Editing a nanobody against a bacterial winged helix-turn-helix protein

The nanobody covers a surface where two helices and a short strand of the target, a bacterial winged helix-turn-helix domain-containing protein, come together. Leucine, isoleucine and alanine make much of this patch nonpolar, with charged and aromatic residues alongside.

Target sequence: MAVPTYDLFIEPVLRYLAAHPEGVSAKDAHEAAADVLCVSDEDRQELLPSGAQLIYKNRAGWAHDRLKRAGLSSSPRRGTWKILRRDLIL

Starting nanobody: EVQLVESGGGLVQPGRSLTLSCAASGFTFSSAGMGWYRQAPGKQRELVAAIIGSLIIYADSVKGRFTISRDNAKNSIYLQMNSLRPEDTALYYCAAFPFDSPEDYWGQGTQVTVSS

Here is the predicted structure of the unmutated complex.
Amino acid sequence: MAVPTYDLFIEPVLRYLAAHPEGVSAKDAHEAAADVLCVSDEDRQELLPSGAQLIYKNRAGWAHDRLKRAGLSSSPRRGTWKILRRDLIL
Amino acid sequence: EVQLVESGGGLVQPGRSLTLSCAASGFTFSSAGMGWYRQAPGKQRELVAAIIGSLIIYADSVKGRFTISRDNAKNSIYLQMNSLRPEDTALYYCAAFPFDSPEDYWGQGTQVTVSS
């Protein structure tokens, strides 16, 4: 089964950040979102056509980029993702 | 040239409804995150509602009263505001976060005033 598109990563990423308001590592957020989306261990090894990055990590990263631009989360330091608004309803 | 044009604001009594519209041009609308933000005098700008991919998000203070919607064919988003309260009084902005651009875009805002 293929890795879901980045838009399907948006909600799992946001929910994970909301559950850990102190901040999480990007690595943990990638894994938590992939677990929710049932991404297999085999699919977690698939690379972008460029070979530069794993597809599921790239898609979770783009999902987080969209959340940051909307003012819902931040990267307070490299590799750390944190929710900005705890008063949001999905 | 990117343009976001808000409309539909006005002066209304508490308990009434308004619909805000935002017409967008100059970017790939279907790939953009879009949202409504508001700023009351003396307060920081805050998110009201957003559509990001398939995710729809509301501030807790407006959930159940406000509804955001998106019409890709018209390059527009809307905010239906029901059961308006004095605390909803603010300048309401439309914002866009296109996937294919590093820049975020903001409209000039439309004023909503809820007062008896």

All structures and binding effects described here are computed, and none is measured. Every edit is made to the binder, and each design is built on, and compared with, the best design so far. Residues are numbered sequentially along each chain, without an antibody numbering scheme.

1. With Ile56 to Leu and Phe97 to Glu, is the design expected to keep, gain or lose binding? It is likely to lose binding. Position 56, in CDR2, only grazes target Ile89 and Leu90 either way. In CDR3, Phe97 rests against target Arg69 and Ala70; glutamate still meets Arg69 but trades the Ala70 packing for a hydrogen bond to its backbone. Losing nonpolar cover may be costly, though the two edits cannot be separated.

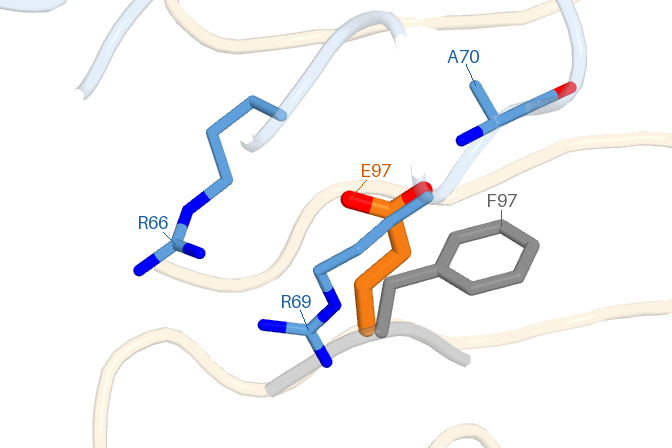
Phe97 to Glu near target Arg66, Arg69 and Ala70, with the old side chain gray, the new one orange and target residues blue. Here and below, any dashes link polar atoms that lie close in one sampled model; only those that persist from model to model count as bonds in the text.

2. Are Ser31 to Arg and Leu55 to Tyr a predicted gain or loss for binding? Seemingly a large loss. Ser31, in CDR1, has no steady contact, while Leu55, in CDR2, lies against target Ile10, Glu11 and Leu90. Tyrosine may be too bulky there, but the variant cannot be placed reliably on the target.

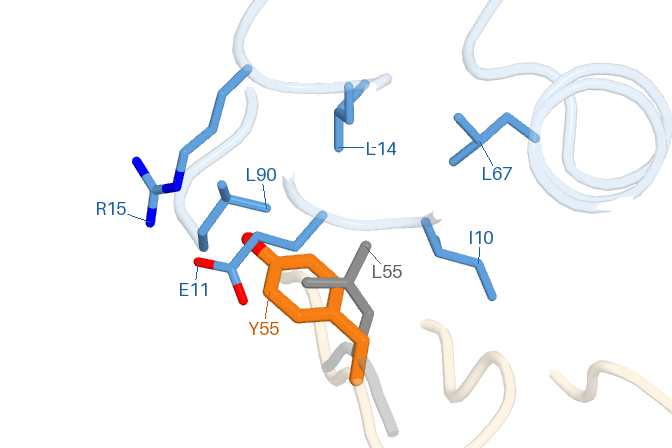
Leu55 to Tyr, overlaid on the earlier pose, near target Ile10, Glu11, Leu14 and Leu90.

3. After Ser101 to Asp, is the nanobody predicted to bind more or less avidly? Apparently neither; binding looks unchanged. This CDR3 residue hydrogen-bonds to target Arg69 through its own backbone, which aspartate does too. The added charge finds no partner, and the edit is not kept.

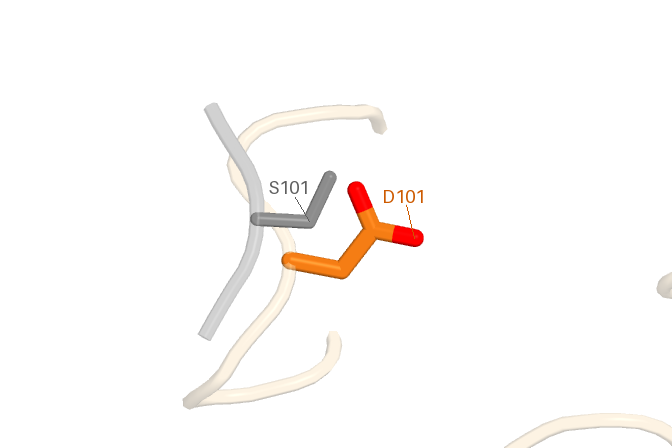
Ser101 to Asp, with no target residue near enough to draw.

4. Do Ile57 to Tyr and Phe97 to Met improve on the best design so far? No, they are a long step backward in predicted binding. Ile57, in CDR2, nestles among target Leu14, Leu72, Leu88 and Leu90. A large ring with a polar tip may fit this cluster poorly, but the modelled complex is uncertain, and replacing Phe97 could also contribute.

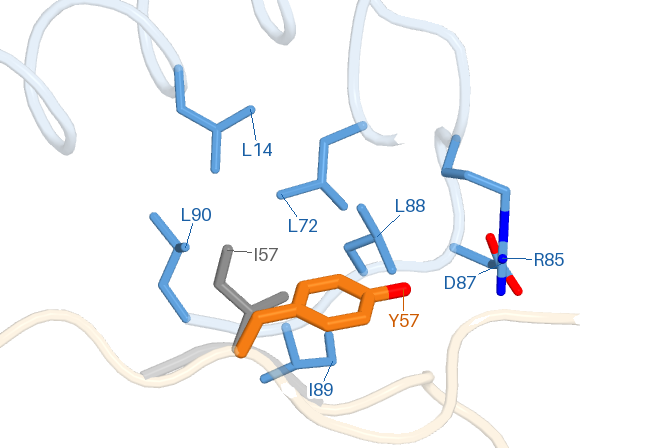
Ile57 to Tyr, overlaid on the earlier pose, among target Leu14, Leu72, Leu88 and Leu90.

5. In the model, does Ile57 to Pro tighten or loosen the complex? It loosens it. No dependable arrangement emerges, so the reason is inferred: proline has less reach into the target's leucine cluster, and it constrains the backbone just where binder Tyr58 pairs with target Ile89.

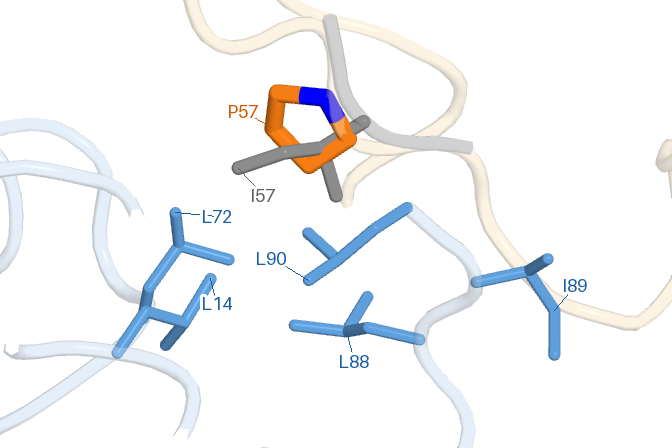
Ile57 to Pro, overlaid on the earlier pose, among target Leu14, Leu72, Leu88 and Leu90.

6. Is predicted binding lost with Ile52 to Leu and Phe99 to Leu? No, it is gained, and both edits carry forward. In CDR2, Leu52 keeps the contact with target Ala70 and also reaches Ile10, perhaps because it branches farther from the backbone. In CDR3, Leu99 stays against target Tyr6 but gives up Trp62 and Arg66. Either edit, or both, could be responsible.

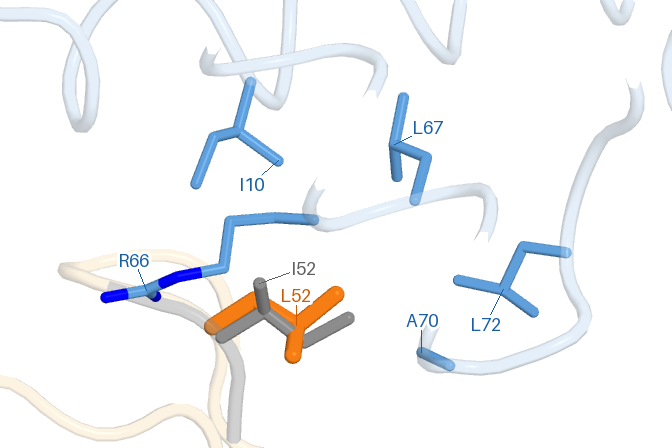
Ile52 to Leu near target Ile10, Leu67, Ala70 and Leu72.

7. Should we expect Ser31 to Arg and Leu55 to Gly to keep, gain or lose binding? A heavy loss is likely. Position 31 only brushes target Tyr6, before and after. Glycine at 55 abandons target Ile10 and Leu90 and scarcely reaches Glu11, so the missing leucine side chain is the more plausible cause.

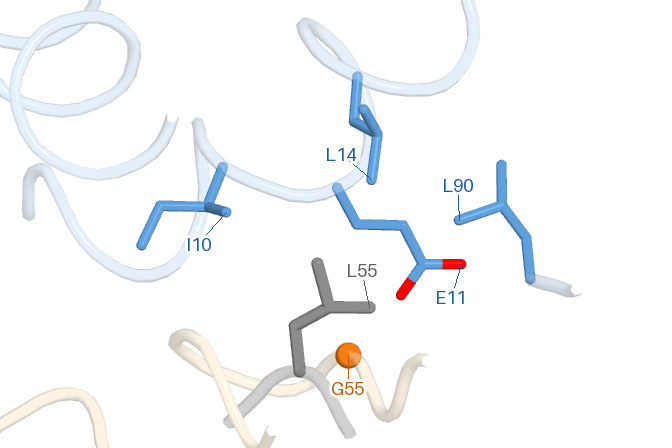
Leu55 to Gly near target Ile10, Glu11, Leu14 and Leu90.

8. Is Tyr58 to Arg a gain or a loss for modelled binding? Seemingly a gain, and it joins the best design so far. Both residues at this CDR2 position make the same backbone-to-backbone hydrogen bond with target Ile89. Elsewhere, binder Leu99 picks up contact with target Arg66, but the contacts at 58 do not explain the improvement.

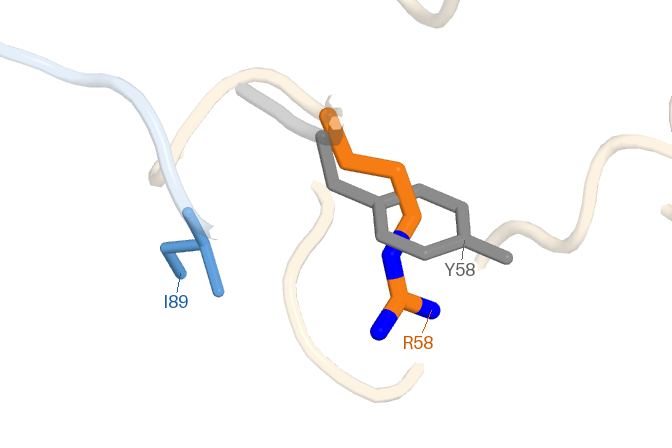
Tyr58 to Arg beside target Ile89.

9. After Gly53 to Ser and Asp104 to Asn, does the modelled nanobody bind more or less avidly? More avidly, it seems, and both edits are kept. In CDR2, glycine only skims target Asp7 and Ile10, whereas serine hydrogen-bonds to Asp7. In CDR3, position 104 exchanges a salt bridge with target Arg69 for hydrogen bonds to its side chain and backbone. Together the new bonds may outweigh the lost charge pair.

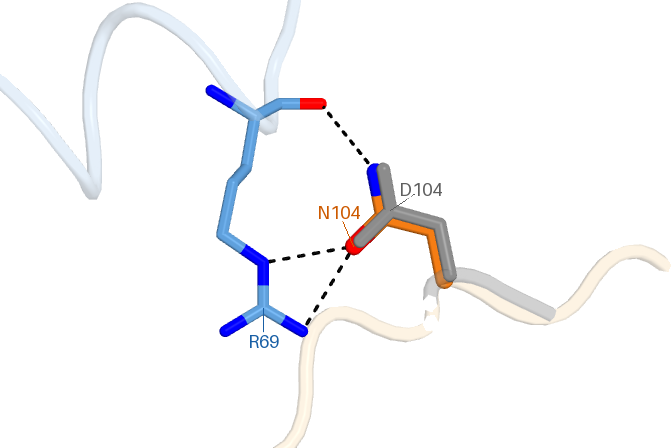
Asp104 to Asn beside target Arg69.

10. Are Leu55 to Phe and Ile56 to Thr an improvement? No, predicted binding falls sharply. Phenylalanine retains leucine's partners and adds target Leu14, while position 56 stays peripheral. However, binder Leu52 comes away from target Ala70, suggesting that the ring may disturb nearby packing. Threonine may share the blame.

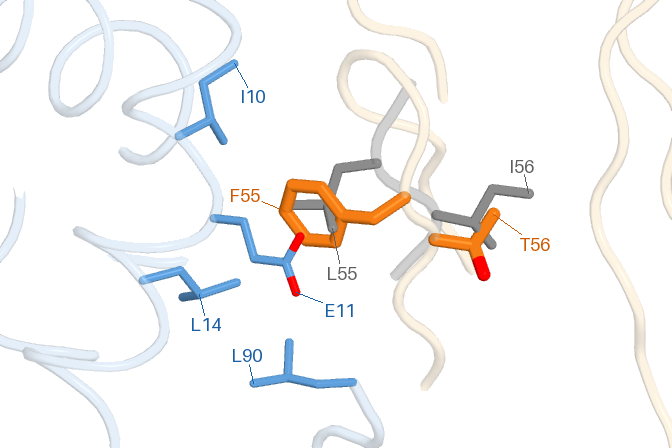
Leu55 to Phe and Ile56 to Thr near target Ile10, Glu11, Leu14 and Leu90.

11. Do Ser53 to His and Asn104 to Tyr tighten or loosen the computed complex? They loosen it greatly. Position 53 loses its bond to target Asp7 and touches Leu8 instead. Tyr104 leans on target Arg69 and Ala70 and bonds to the Ala70 backbone, giving up asparagine's bonds to Arg69. Binder Tyr37 and Leu99 gain contacts while Leu52, Leu55 and Phe97 lose some, so the larger residues seem to shift the whole fit.

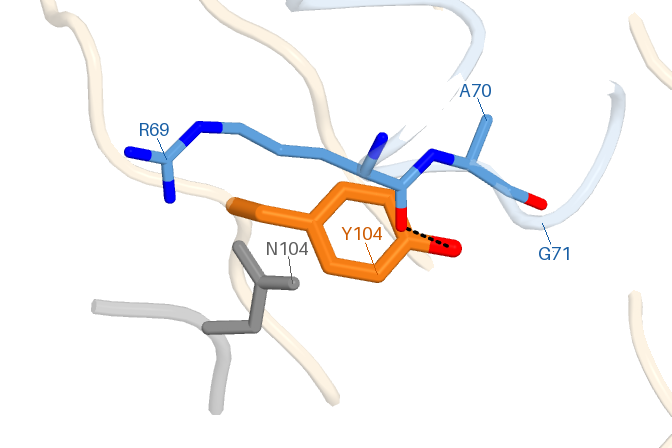
Asn104 to Tyr near target Arg69, Ala70 and Gly71.

12. Is binding lost with Arg58 to Tyr and Leu99 to Phe? Yes, it is predicted to decline steeply. These reversions preserve the backbone bond to target Ile89 and restore contact with target Trp62 and Arg66, yet binder Leu55 parts from target Ile10. Extra contact in CDR3 may come at the expense of CDR2.

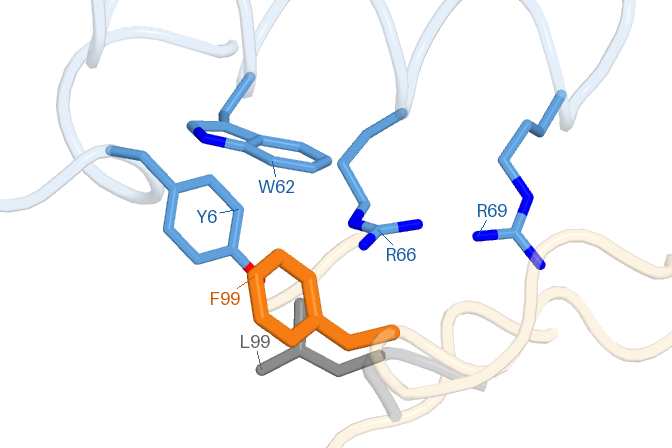
Leu99 to Phe near target Tyr6, Trp62, Arg66 and Arg69.

13. With Leu55 to Val and Ile56 to Thr, is binding expected to hold, rise or fall? It is likely to fall. Valine reaches target Ile10 but no longer Glu11 or Leu90, and position 56 remains marginal. Binder Leu52 gains target Leu67, while binder Ser53 loses its bond to target Asp7. Valine may be too short, although the threonine edit again clouds the cause.

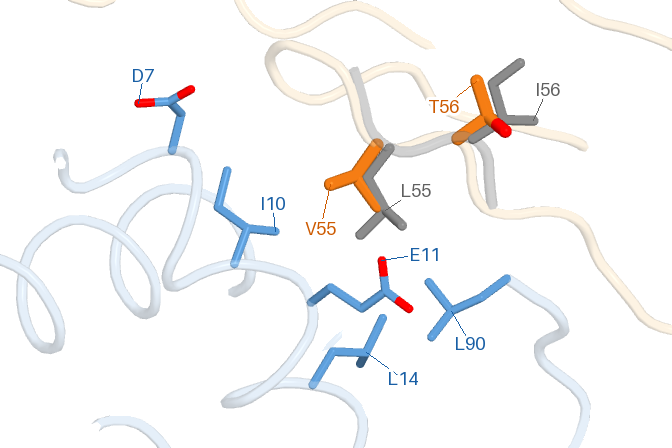
Leu55 to Val and Ile56 to Thr near target Asp7, Ile10, Glu11 and Leu90.

14. Is Ser53 to His alone a predicted gain or loss? Seemingly neither, and serine stays. Histidine lies against target Asp7 in place of the hydrogen bond, and binder Leu52 gains target Leu67. That bond therefore looks replaceable, and the loss in design 11 probably stems from Tyr104 or from the combination.

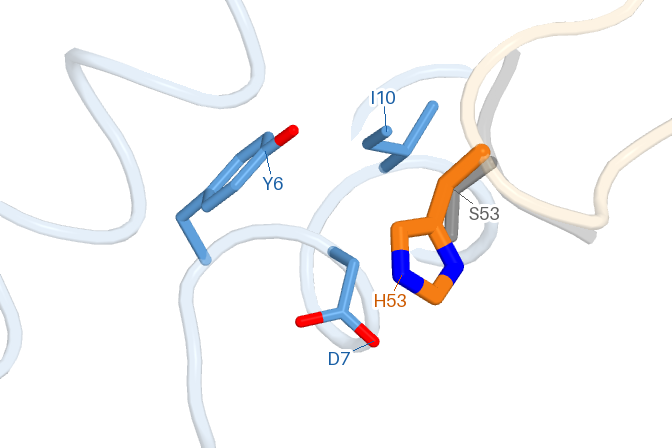
Ser53 to His near target Tyr6, Asp7 and Ile10.

15. After Arg58 to Tyr and Asn104 to Asp, is the nanobody expected to bind more or less avidly? Much less avidly, it seems. Position 58 still pairs with target Ile89, and a salt bridge replaces asparagine's hydrogen bonds to target Arg69. Binder Leu47, in the framework, also loses a backbone hydrogen bond to target Arg85. The restored charge pair apparently cannot offset these changes.

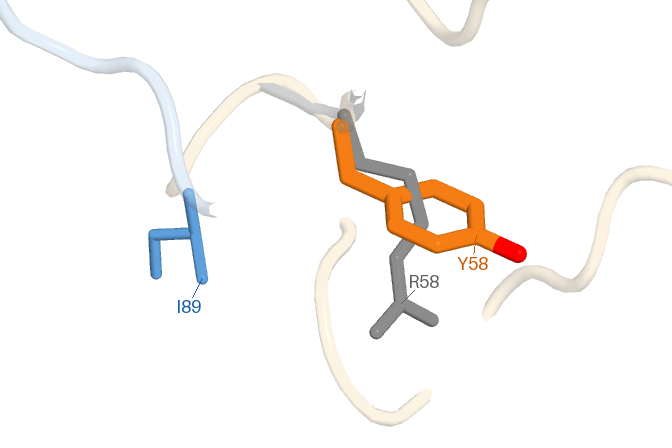
Arg58 to Tyr beside target Ile89.

16. Do Ile57 to Val and Ser101 to Asp improve on the best design so far? No, predicted binding is on par, and neither is adopted. Valine holds target Leu72 and Leu88 and exchanges Leu14 for Leu90, so the cluster seems to accept a smaller branched side chain. The backbone bond from position 101 to target Arg69 again survives.

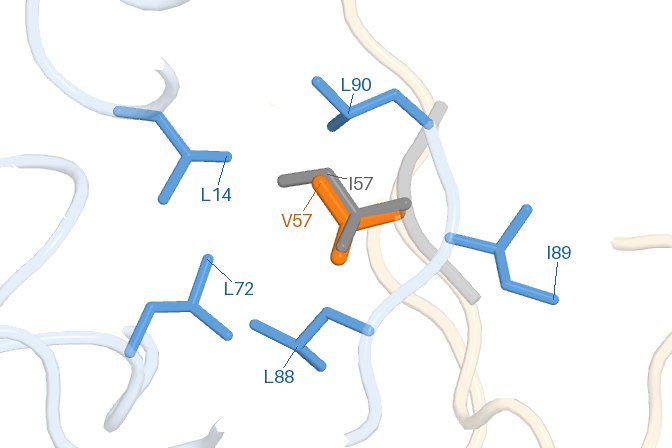
Ile57 to Val among target Leu14, Leu72, Leu88 and Leu90.

17. In the model, does Arg58 to Tyr alone tighten or loosen the complex? It loosens it. The backbone bond to target Ile89 is unchanged, leaving the preference for arginine unexplained. The loss is smaller than in designs 12 and 15, which suggests that Leu99 and Asn104 each help too, at least when position 58 is tyrosine.

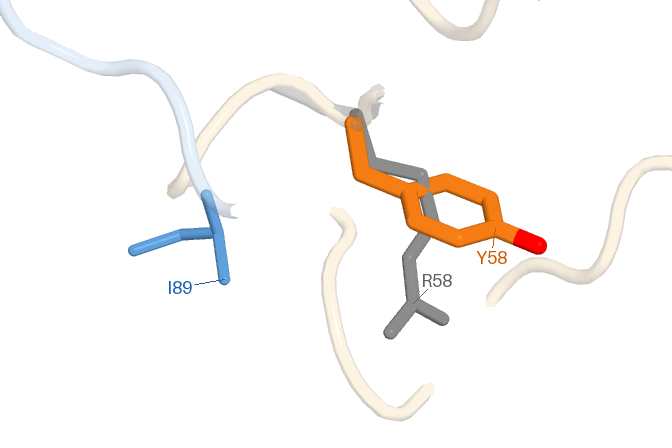
Arg58 to Tyr next to target Ile89.

18. Is binding lost with Leu55 to Tyr and Ala59 to Glu? Yes, a large decline is predicted. The variant has no trustworthy placement, so its contacts are unknown. Tyrosine may crowd the spot leucine fills against target Ile10, Glu11 and Leu90. Ala59, in CDR2, lightly touches target Arg85, Asp87 and Ile89, and a glutamate there might be repelled by Asp87.

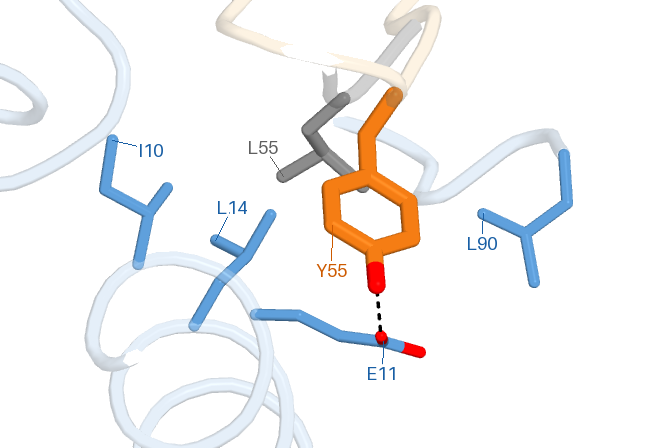
Leu55 to Tyr, overlaid on the earlier pose, near target Ile10, Glu11, Leu14 and Leu90.

The best design overall is design 9, carrying Ile52 to Leu, Gly53 to Ser, Tyr58 to Arg, Phe99 to Leu and Asp104 to Asn. It is predicted to bind far better than the starting nanobody, with a confidently modelled interface.

Final nanobody: EVQLVESGGGLVQPGRSLTLSCAASGFTFSSAGMGWYRQAPGKQRELVAAILSSLIIRADSVKGRFTISRDNAKNSIYLQMNSLRPEDTALYYCAAFPLDSPENYWGQGTQVTVSS

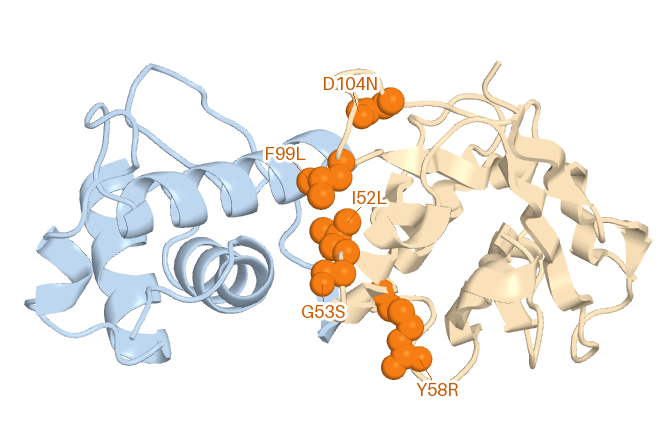
The final complex, with the target pale blue, the binder pale orange and side chains that differ from the start as orange spheres.

What does this target want from a binder? The predictions favor medium-sized aliphatic side chains in CDR2: leucine at 52 against target Ile10 and Ala70, leucine at 55 against target Ile10, Glu11 and Leu90, and isoleucine or valine at 57 in the leucine cluster. Binder positions 58 and 60 pair backbone to backbone with target Ile89 and Asp87, with arginine preferred over tyrosine at 58. Position 53 accepts serine or histidine.

CDR3 gathers around target Arg69, using backbone bonds from positions 98, 101 and 103, with serine or aspartate equally acceptable at 101. The favored designs have phenylalanine at 97 for packing, neutral asparagine at 104 for hydrogen bonding, and leucine at 99 against target Tyr6. The predictions argue against proline at 57 and, on the evidence of paired edits only, against aromatic or shortened residues at 55, tyrosine at 57 or 104, and replacing Phe97.